Scientist: The target is the antiterminator LoaP from Eubacteriales: MWYTLQVKKGQEEYFCQMIQEKINKKSKNTLIQECFFLQRERMKKFGGRFHKVQEIVFPPYIFVHTNQEKEVTQLFEQTPELSELLHSKQFTPLQKEEVDFILRWGDETHLLKLSVIRVNEDKTVEIIDGSLKNYKKELVKLDLHRRTAIIQTQFLGEKQEIHLGFQIMGKDL

The starting binder is a nanobody, numbered sequentially: QVQLVESGGGLVQAEGSLRLSCLVSGDTENAIYLGWYRQAPGKQREFVARILRDGSTNYADSVRGRFTISKDNSKKTLYLQMGSLQPEDTAVYYCRLGSYDNYWGQGTQVTVSS

Here is the predicted structure of the unmutated complex.
Amino acid sequence: MWYTLQVKKGQEEYFCQMIQEKINKKSKNTLIQECFFLQRERMKKFGGRFHKVQEIVFPPYIFVHTNQEKEVTQLFEQTPELSELLHSKQFTPLQKEEVDFILRWGDETHLLKLSVIRVNEDKTVEIIDGSLKNYKKELVKLDLHRRTAIIQTQFLGEKQEIHLGFQIMGKDL
Amino acid sequence: QVQLVESGGGLVQAEGSLRLSCLVSGDTENAIYLGWYRQAPGKQREFVARILRDGSTNYADSVRGRFTISKDNSKKTLYLQMGSLQPEDTAVYYCRLGSYDNYWGQGTQVTVSS
Repeated sequence: MWYTLQVKKGQEEYFCQMIQEKINKKSKNTLIQECFFLQRERMKKFGGRFHKVQEIVFPPYIFVHTNQEKEVTQLFEQTPELSELLHSKQFTPLQKEEVDFILRWGDETHLLKLSVIRVNEDKTVEIIDGSLKNYKKELVKLDLHRRTAIIQTQFLGEKQEIHLGFQIMGKDL
Repeated sequence: QVQLVESGGGLVQAEGSLRLSCLVSGDTENAIYLGWYRQAPGKQREFVARILRDGSTNYADSVRGRFTISKDNSKKTLYLQMGSLQPEDTAVYYCRLGSYDNYWGQGTQVTVSS
């Protein structure tokens, strides 16, 4: 089963590493199959120029896969930092659609890189490279001036907007 | 219910080649990707390669250019063609189906001798 865990902001990588080290090393079997968080690249303009930046998606949530929730919960209780998270009810099962979304996200490091678009002579926009084409159903807006695509999804019952970056062929490349 | 059965592992000399197979049975309608992972003794399981539903692929940097993932939908088989094998490629190789229910095979041993 897949779960999300709300950790301390800015500590997503730290908690993923700590969980894998402390929980999986204490068990004869691998109790945590995967632990990760999502990232994306986007373009931000400062100093008159666009810069590529990398940001966390859904901070401060991390994602955990386990088939043995009961045993994982018991080991979390024995680890002070993880025990605190359990007592605040921050270990939440994901819905099927949420799992599909996170597993499609990005590459093997869970990083969604910039896409490449073309603006045709008739002013239509074509996605020619990158993962943005895989989120057409979620796409709400393309802002060419800001090099930003806005996608919308549901996460834990709440509507979420995610800003994704792209480069324009012939301008940025 | 999904079952994944790996085969094709064995002993091979350095610079040699090997092709792994993973027979996929059961309902795969909800599969998001198929992939290969490996675990060397005393190390954590690591990503090797995956192929998504749309046919796009990802490779770990350590195998890029040497390994090729592919699938044959008619045979329900995932392949990993491994070339230019080195002793550090020695591991148990696991087939994985990435989905809501997430499935793993039992693994096949690959040993690369110097």

Colleague: Every structure and binding outcome here is predicted from models of the two proteins together, not measured.

Scientist: What does I32F do in the binder's CDR1? The isoleucine rests against D100, L103 and R104 on a target helix.

Colleague: It scores far below the parent sequence, and no reliable binding arrangement emerges. The ring is probably too bulky to fit against that helix.

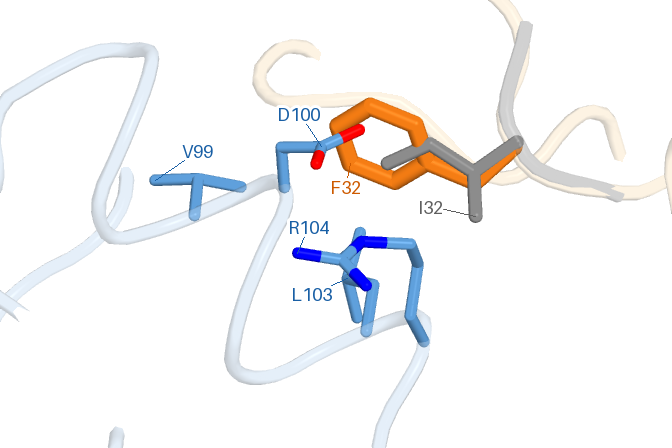
I32F overlaid on the parent pose near target D100, L103 and R104, with the old side chain gray, the new one orange and target residues blue. Throughout, dashed lines are the polar contacts of just the one model drawn; the text goes by what most predictions agree on, which may be fewer bonds.

Scientist: And I32N+R96K+G98V? Besides I32, this replaces two CDR3 residues: R96, which forms a salt bridge with target E34, and G98, which grazes target L103.

Colleague: It is predicted to be neutral, so the parent stays. The binder shifts: N32 meets target W2 and L103, V98 meets W2, and K96 pairs with E108. These contacts may offset those that binder S99 and Y100 lose.

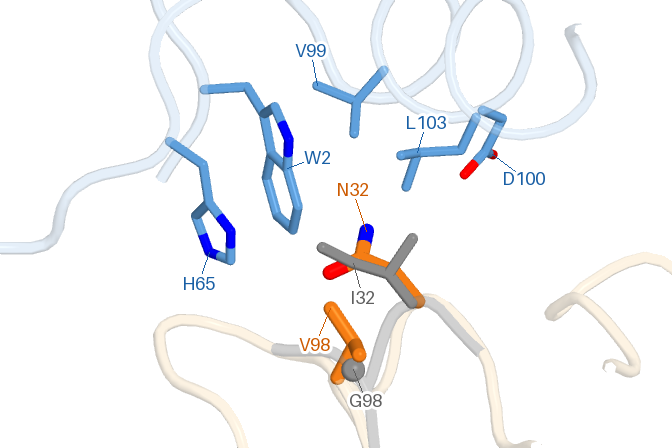
I32N and G98V near target W2 and L103, with the parent overlaid on the new pose.

Scientist: What about Y33F+N58I+Y59H? Y33 in CDR1 brushes target L103, while in CDR2, N58 lies against target D107 and Y59 skims E108.

Colleague: The mutant scores level with the parent and is not kept. F33 sits more firmly on L103, but the other contacts are much as before.

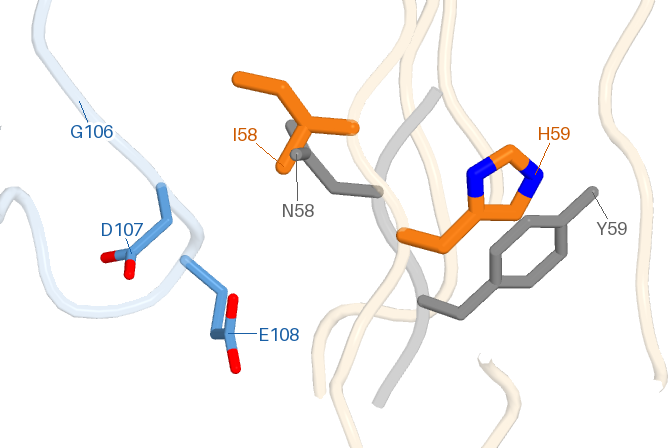
N58I and Y59H beside target G106, D107 and E108.

Scientist: N102 in CDR3 touches target H65 and hydrogen-bonds to it. How does N102S fare?

Colleague: The prediction is neutral, and asparagine stays. Serine hardly reaches H65, but binder R96 picks up a hydrogen bond to it, perhaps compensating.

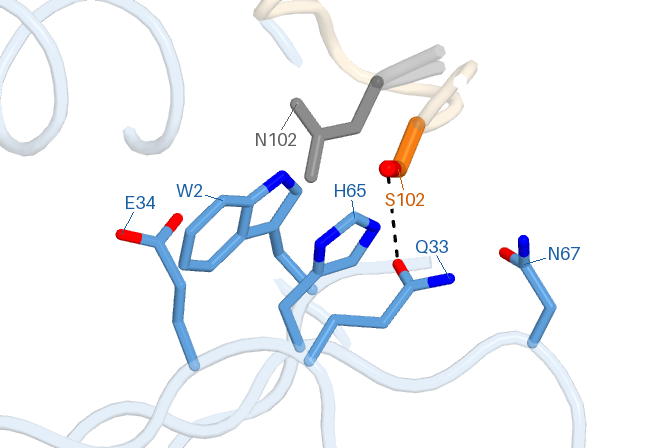
N102S near target E34, H65 and N67.

Scientist: What of G98A, at the glycine grazing target L103?

Colleague: It scores above the parent sequence and takes its place. The contact remains marginal and doesn't explain the gain; alanine may steady the loop.

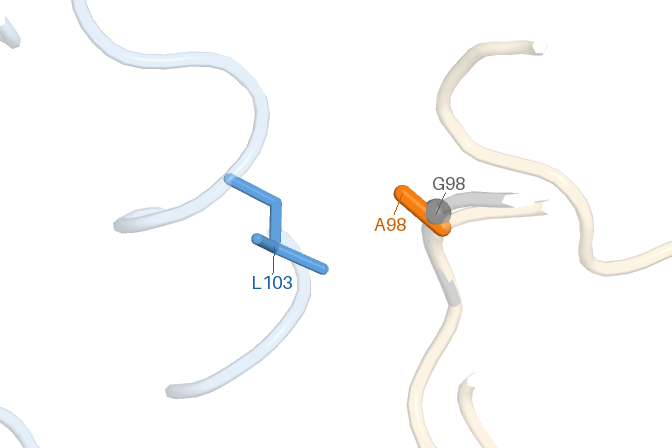
G98A beside target L103.

Scientist: And R96G+S99Y in CDR3? R96 pairs with target E34, and the backbone of S99 hydrogen-bonds to target W2.

Colleague: This is predicted to be strongly deleterious, with no dependable pose. Glycine cannot form the salt bridge, and tyrosine may crowd the interface. Either could be responsible.

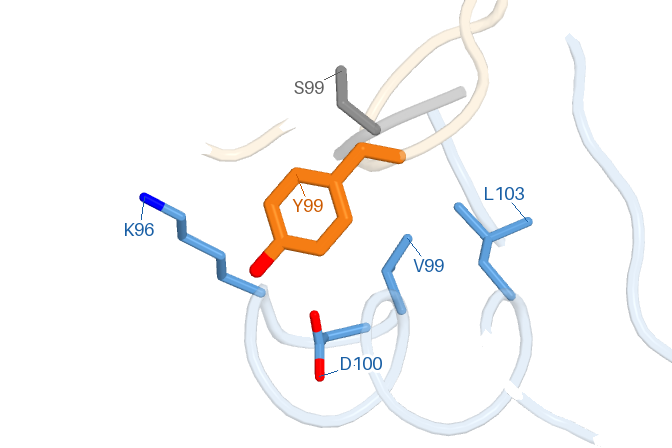
S99Y overlaid on the parent pose near target K96, V99, D100 and L103.

Scientist: What does S99G do at that same link to target W2?

Colleague: It is predicted to be beneficial and is carried forward. The backbone bond survives, and binder N30 now reaches target K96. Shedding the side chain may let the loop settle more comfortably.

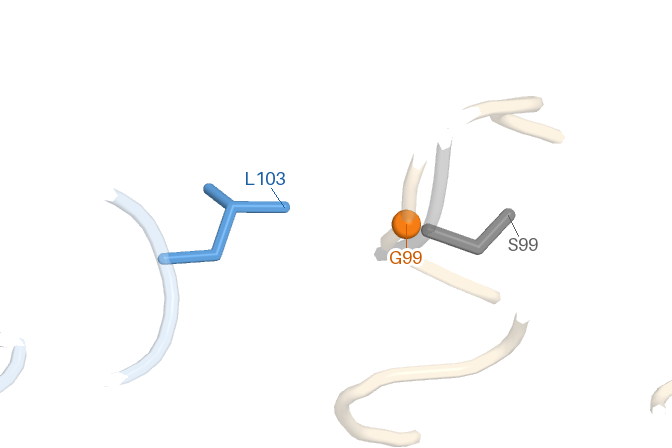
S99G near target L103.

Scientist: Neither L52 nor S56 in CDR2 has a consistent target contact. What happens with L52F+S56N?

Colleague: It scores about the same, leaving the parent in place. F52 leans on target R104, to no evident advantage here, and N56 finds no lasting partner.

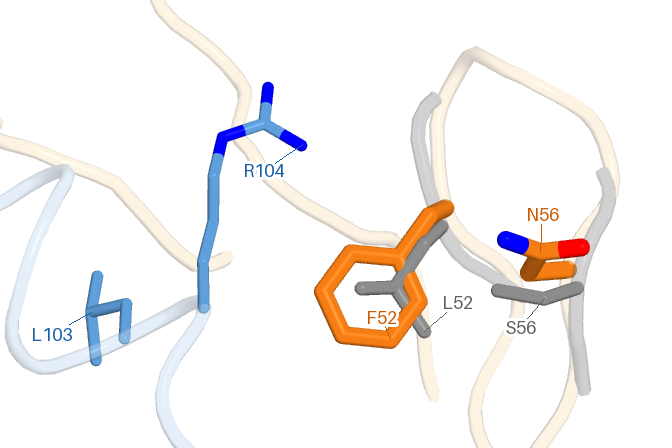
L52F and S56N with target L103 and R104.

Scientist: How about N30D+S56N+A98G? N30 in CDR1 touches target K96, S56 is free, and A98 brushes target L103.

Colleague: That falls far below the parent, even though D30 forms a salt bridge with K96 and N56 skims target K133 and N134. Undoing the helpful alanine may contribute, but the contacts don't account for the drop.

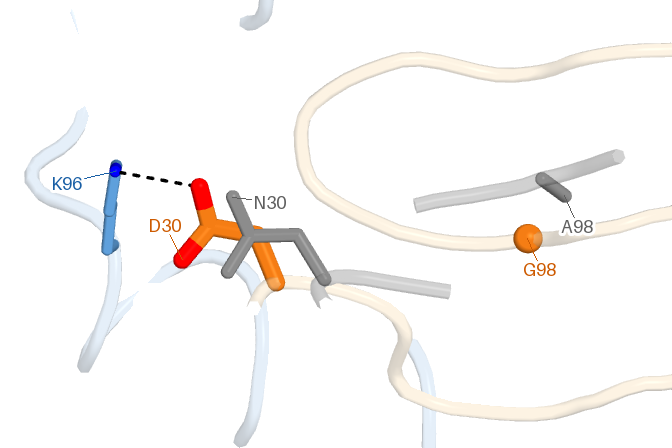
N30D and A98G with target K96.

Scientist: Y100 in CDR3 lies across target Q95, K96 and V99. What about Y100I?

Colleague: A large loss is predicted. Isoleucine keeps K96 and V99 but misses Q95, and binder N30 lets go of K96. Despite new CDR2 contacts, the smaller side chain seems a poor substitute for a broad ring.

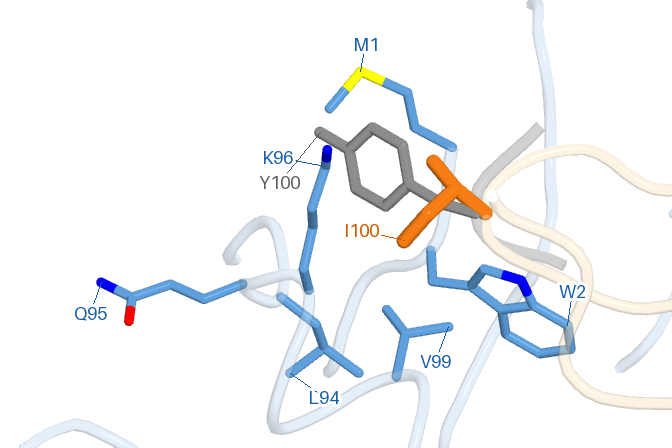
Y100I near target Q95, K96 and V99.

Scientist: And N30W+R50Y? N30 touches target K96, and R50 in CDR2 hydrogen-bonds to the backbone of target G106.

Colleague: The mutant scores far below the parent and has no convincing pose. Tyrosine may be unable to replace arginine's long reach, or tryptophan may not fit.

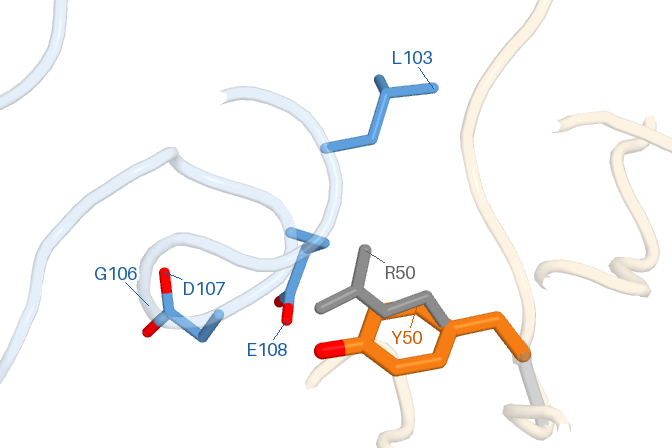
R50Y overlaid on the parent pose near target G106, D107 and E108.

Scientist: What of I32M+R50L+G99A? I32 sits against target D100, L103 and R104, R50 bonds to target G106, and G99 to target W2.

Colleague: It is predicted to be strongly deleterious, and its placement is uncertain. Leucine's side chain cannot hydrogen-bond as arginine's does, though the longer methionine or alanine's added methyl could also matter.

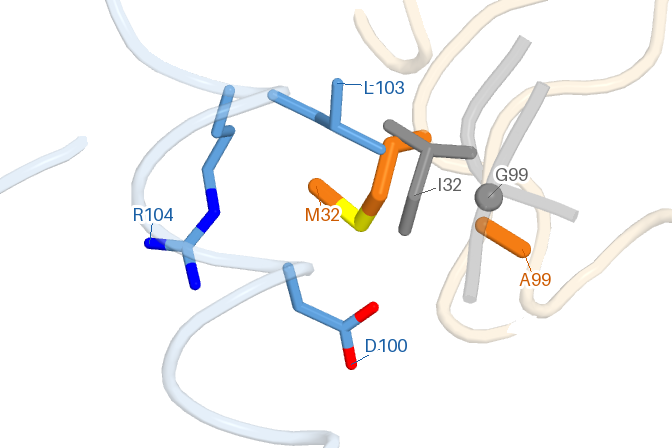
I32M and G99A near target D100, L103 and R104.

Scientist: How does I32V+L52F+N102D do? I32 has those same helix contacts, L52 has no regular partner, and N102 touches target H65.

Colleague: It scores above the parent, and all three changes are kept. V32 and D102 retain the old contacts, while F52 adds target R104. An aromatic ring can stack against arginine, but L52F was earlier part of a neutral mutant, so no single change can take the credit.

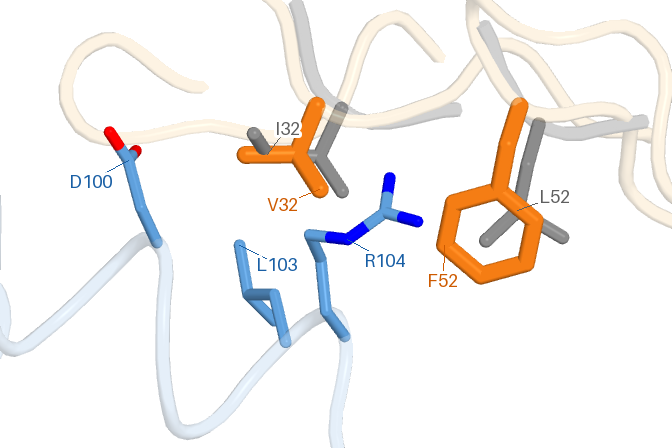
I32V and L52F beside target D100, L103 and R104.

Scientist: And Y100I in this background, where the tyrosine still covers target Q95, K96 and V99?

Colleague: It scores below the parent sequence. Q95 again drops out of contact, supporting the idea that this spot needs a wider side chain.

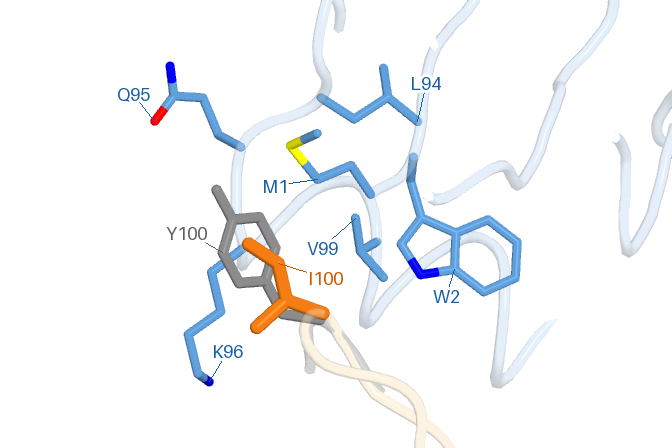
Y100I with target Q95, K96 and V99.

Scientist: Binder Y59 only skims target E108. What does Y59R do?

Colleague: It is predicted to be neutral, so tyrosine remains. Arginine also just skims E108, apparently too distant to exploit the opposite charge.

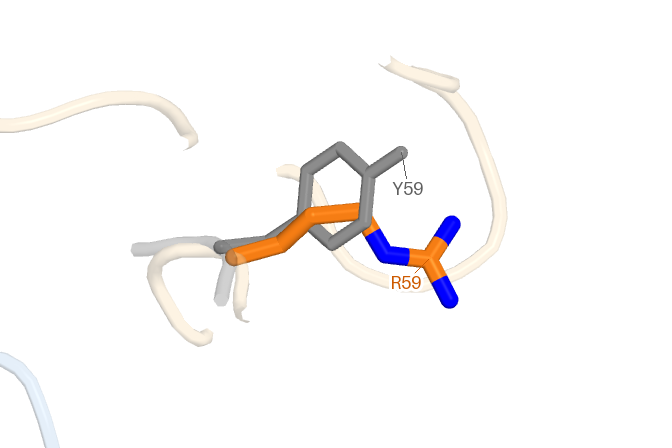
Y59R, with no target residue close enough to draw.

Scientist: What about Y100W+D102L? Y100 spans target Q95, K96 and V99, and D102 touches target H65.

Colleague: The pair is predicted to be beneficial and joins the parent sequence. W100 keeps all three contacts and adds a backbone hydrogen bond with H65. L102 nestles against target W2, E34 and H65, and binder N30 hydrogen-bonds to K96. Greater nonpolar coverage probably helps, as may removing a negative charge near E34, but the two changes aren't separated.

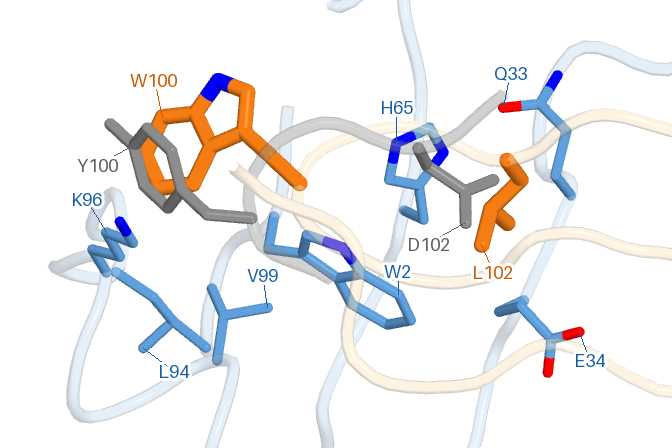
Y100W and D102L near target W2, E34, H65, K96 and V99.

Scientist: And V32I+L102S? V32 now contacts only target L103, while L102 covers target W2, E34 and H65.

Colleague: It scores far below the parent. I32 regains target D100 and R104, but S102 merely grazes H65 and N67, and binder D54 loses a salt bridge to R104. Giving up leucine's coverage plausibly hurts, though isoleucine may share the blame.

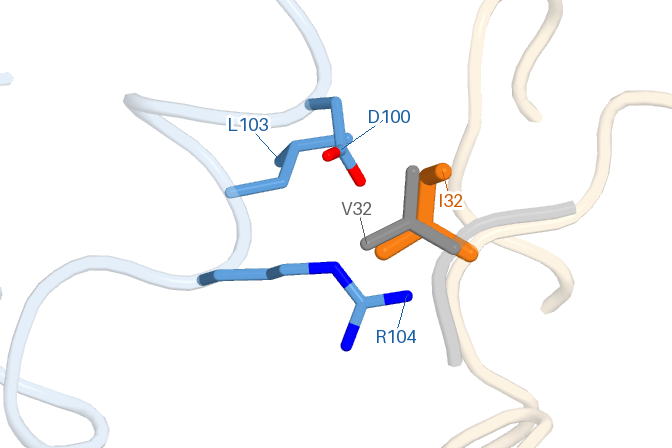
V32I beside target D100, L103 and R104.

Scientist: Which design comes out best overall?

Colleague: The one carrying I32V+L52F+G98A+S99G+Y100W+N102L. It scores far above the starting nanobody, with a confidently modeled interface: QVQLVESGGGLVQAEGSLRLSCLVSGDTENAVYLGWYRQAPGKQREFVARIFRDGSTNYADSVRGRFTISKDNSKKTLYLQMGSLQPEDTAVYYCRLAGWDLYWGQGTQVTVSS

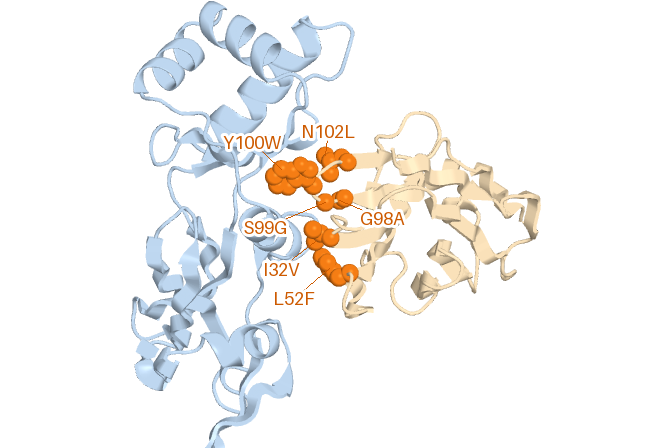
The final complex, with the target pale blue, the binder pale orange and side chains that differ from the start as orange spheres.

Scientist: So what does this target want from a binder?

Colleague: In CDR3, the predictions favor a broad aromatic at binder position 100 over target Q95, K96 and V99, together with leucine at 102 against W2, E34 and H65. They also favor small residues just before these: alanine at 98, and glycine at 99, whose backbone bonds to target W2. A compact aliphatic residue at 32 suits target L103.

Around that core, binder R96 pairs with target E34, R50 bonds to the backbone of G106 and D107, and N30 bonds to K96. Binder F52 and D54 engage target R104, and framework F47 meets E108. These contacts seem worth keeping, although none is tested in isolation.

The predictions argue against phenylalanine at 32 and isoleucine at 100. Replacing R50, removing the charge at 96 or enlarging 99 also looks risky, though the evidence comes only from combined changes.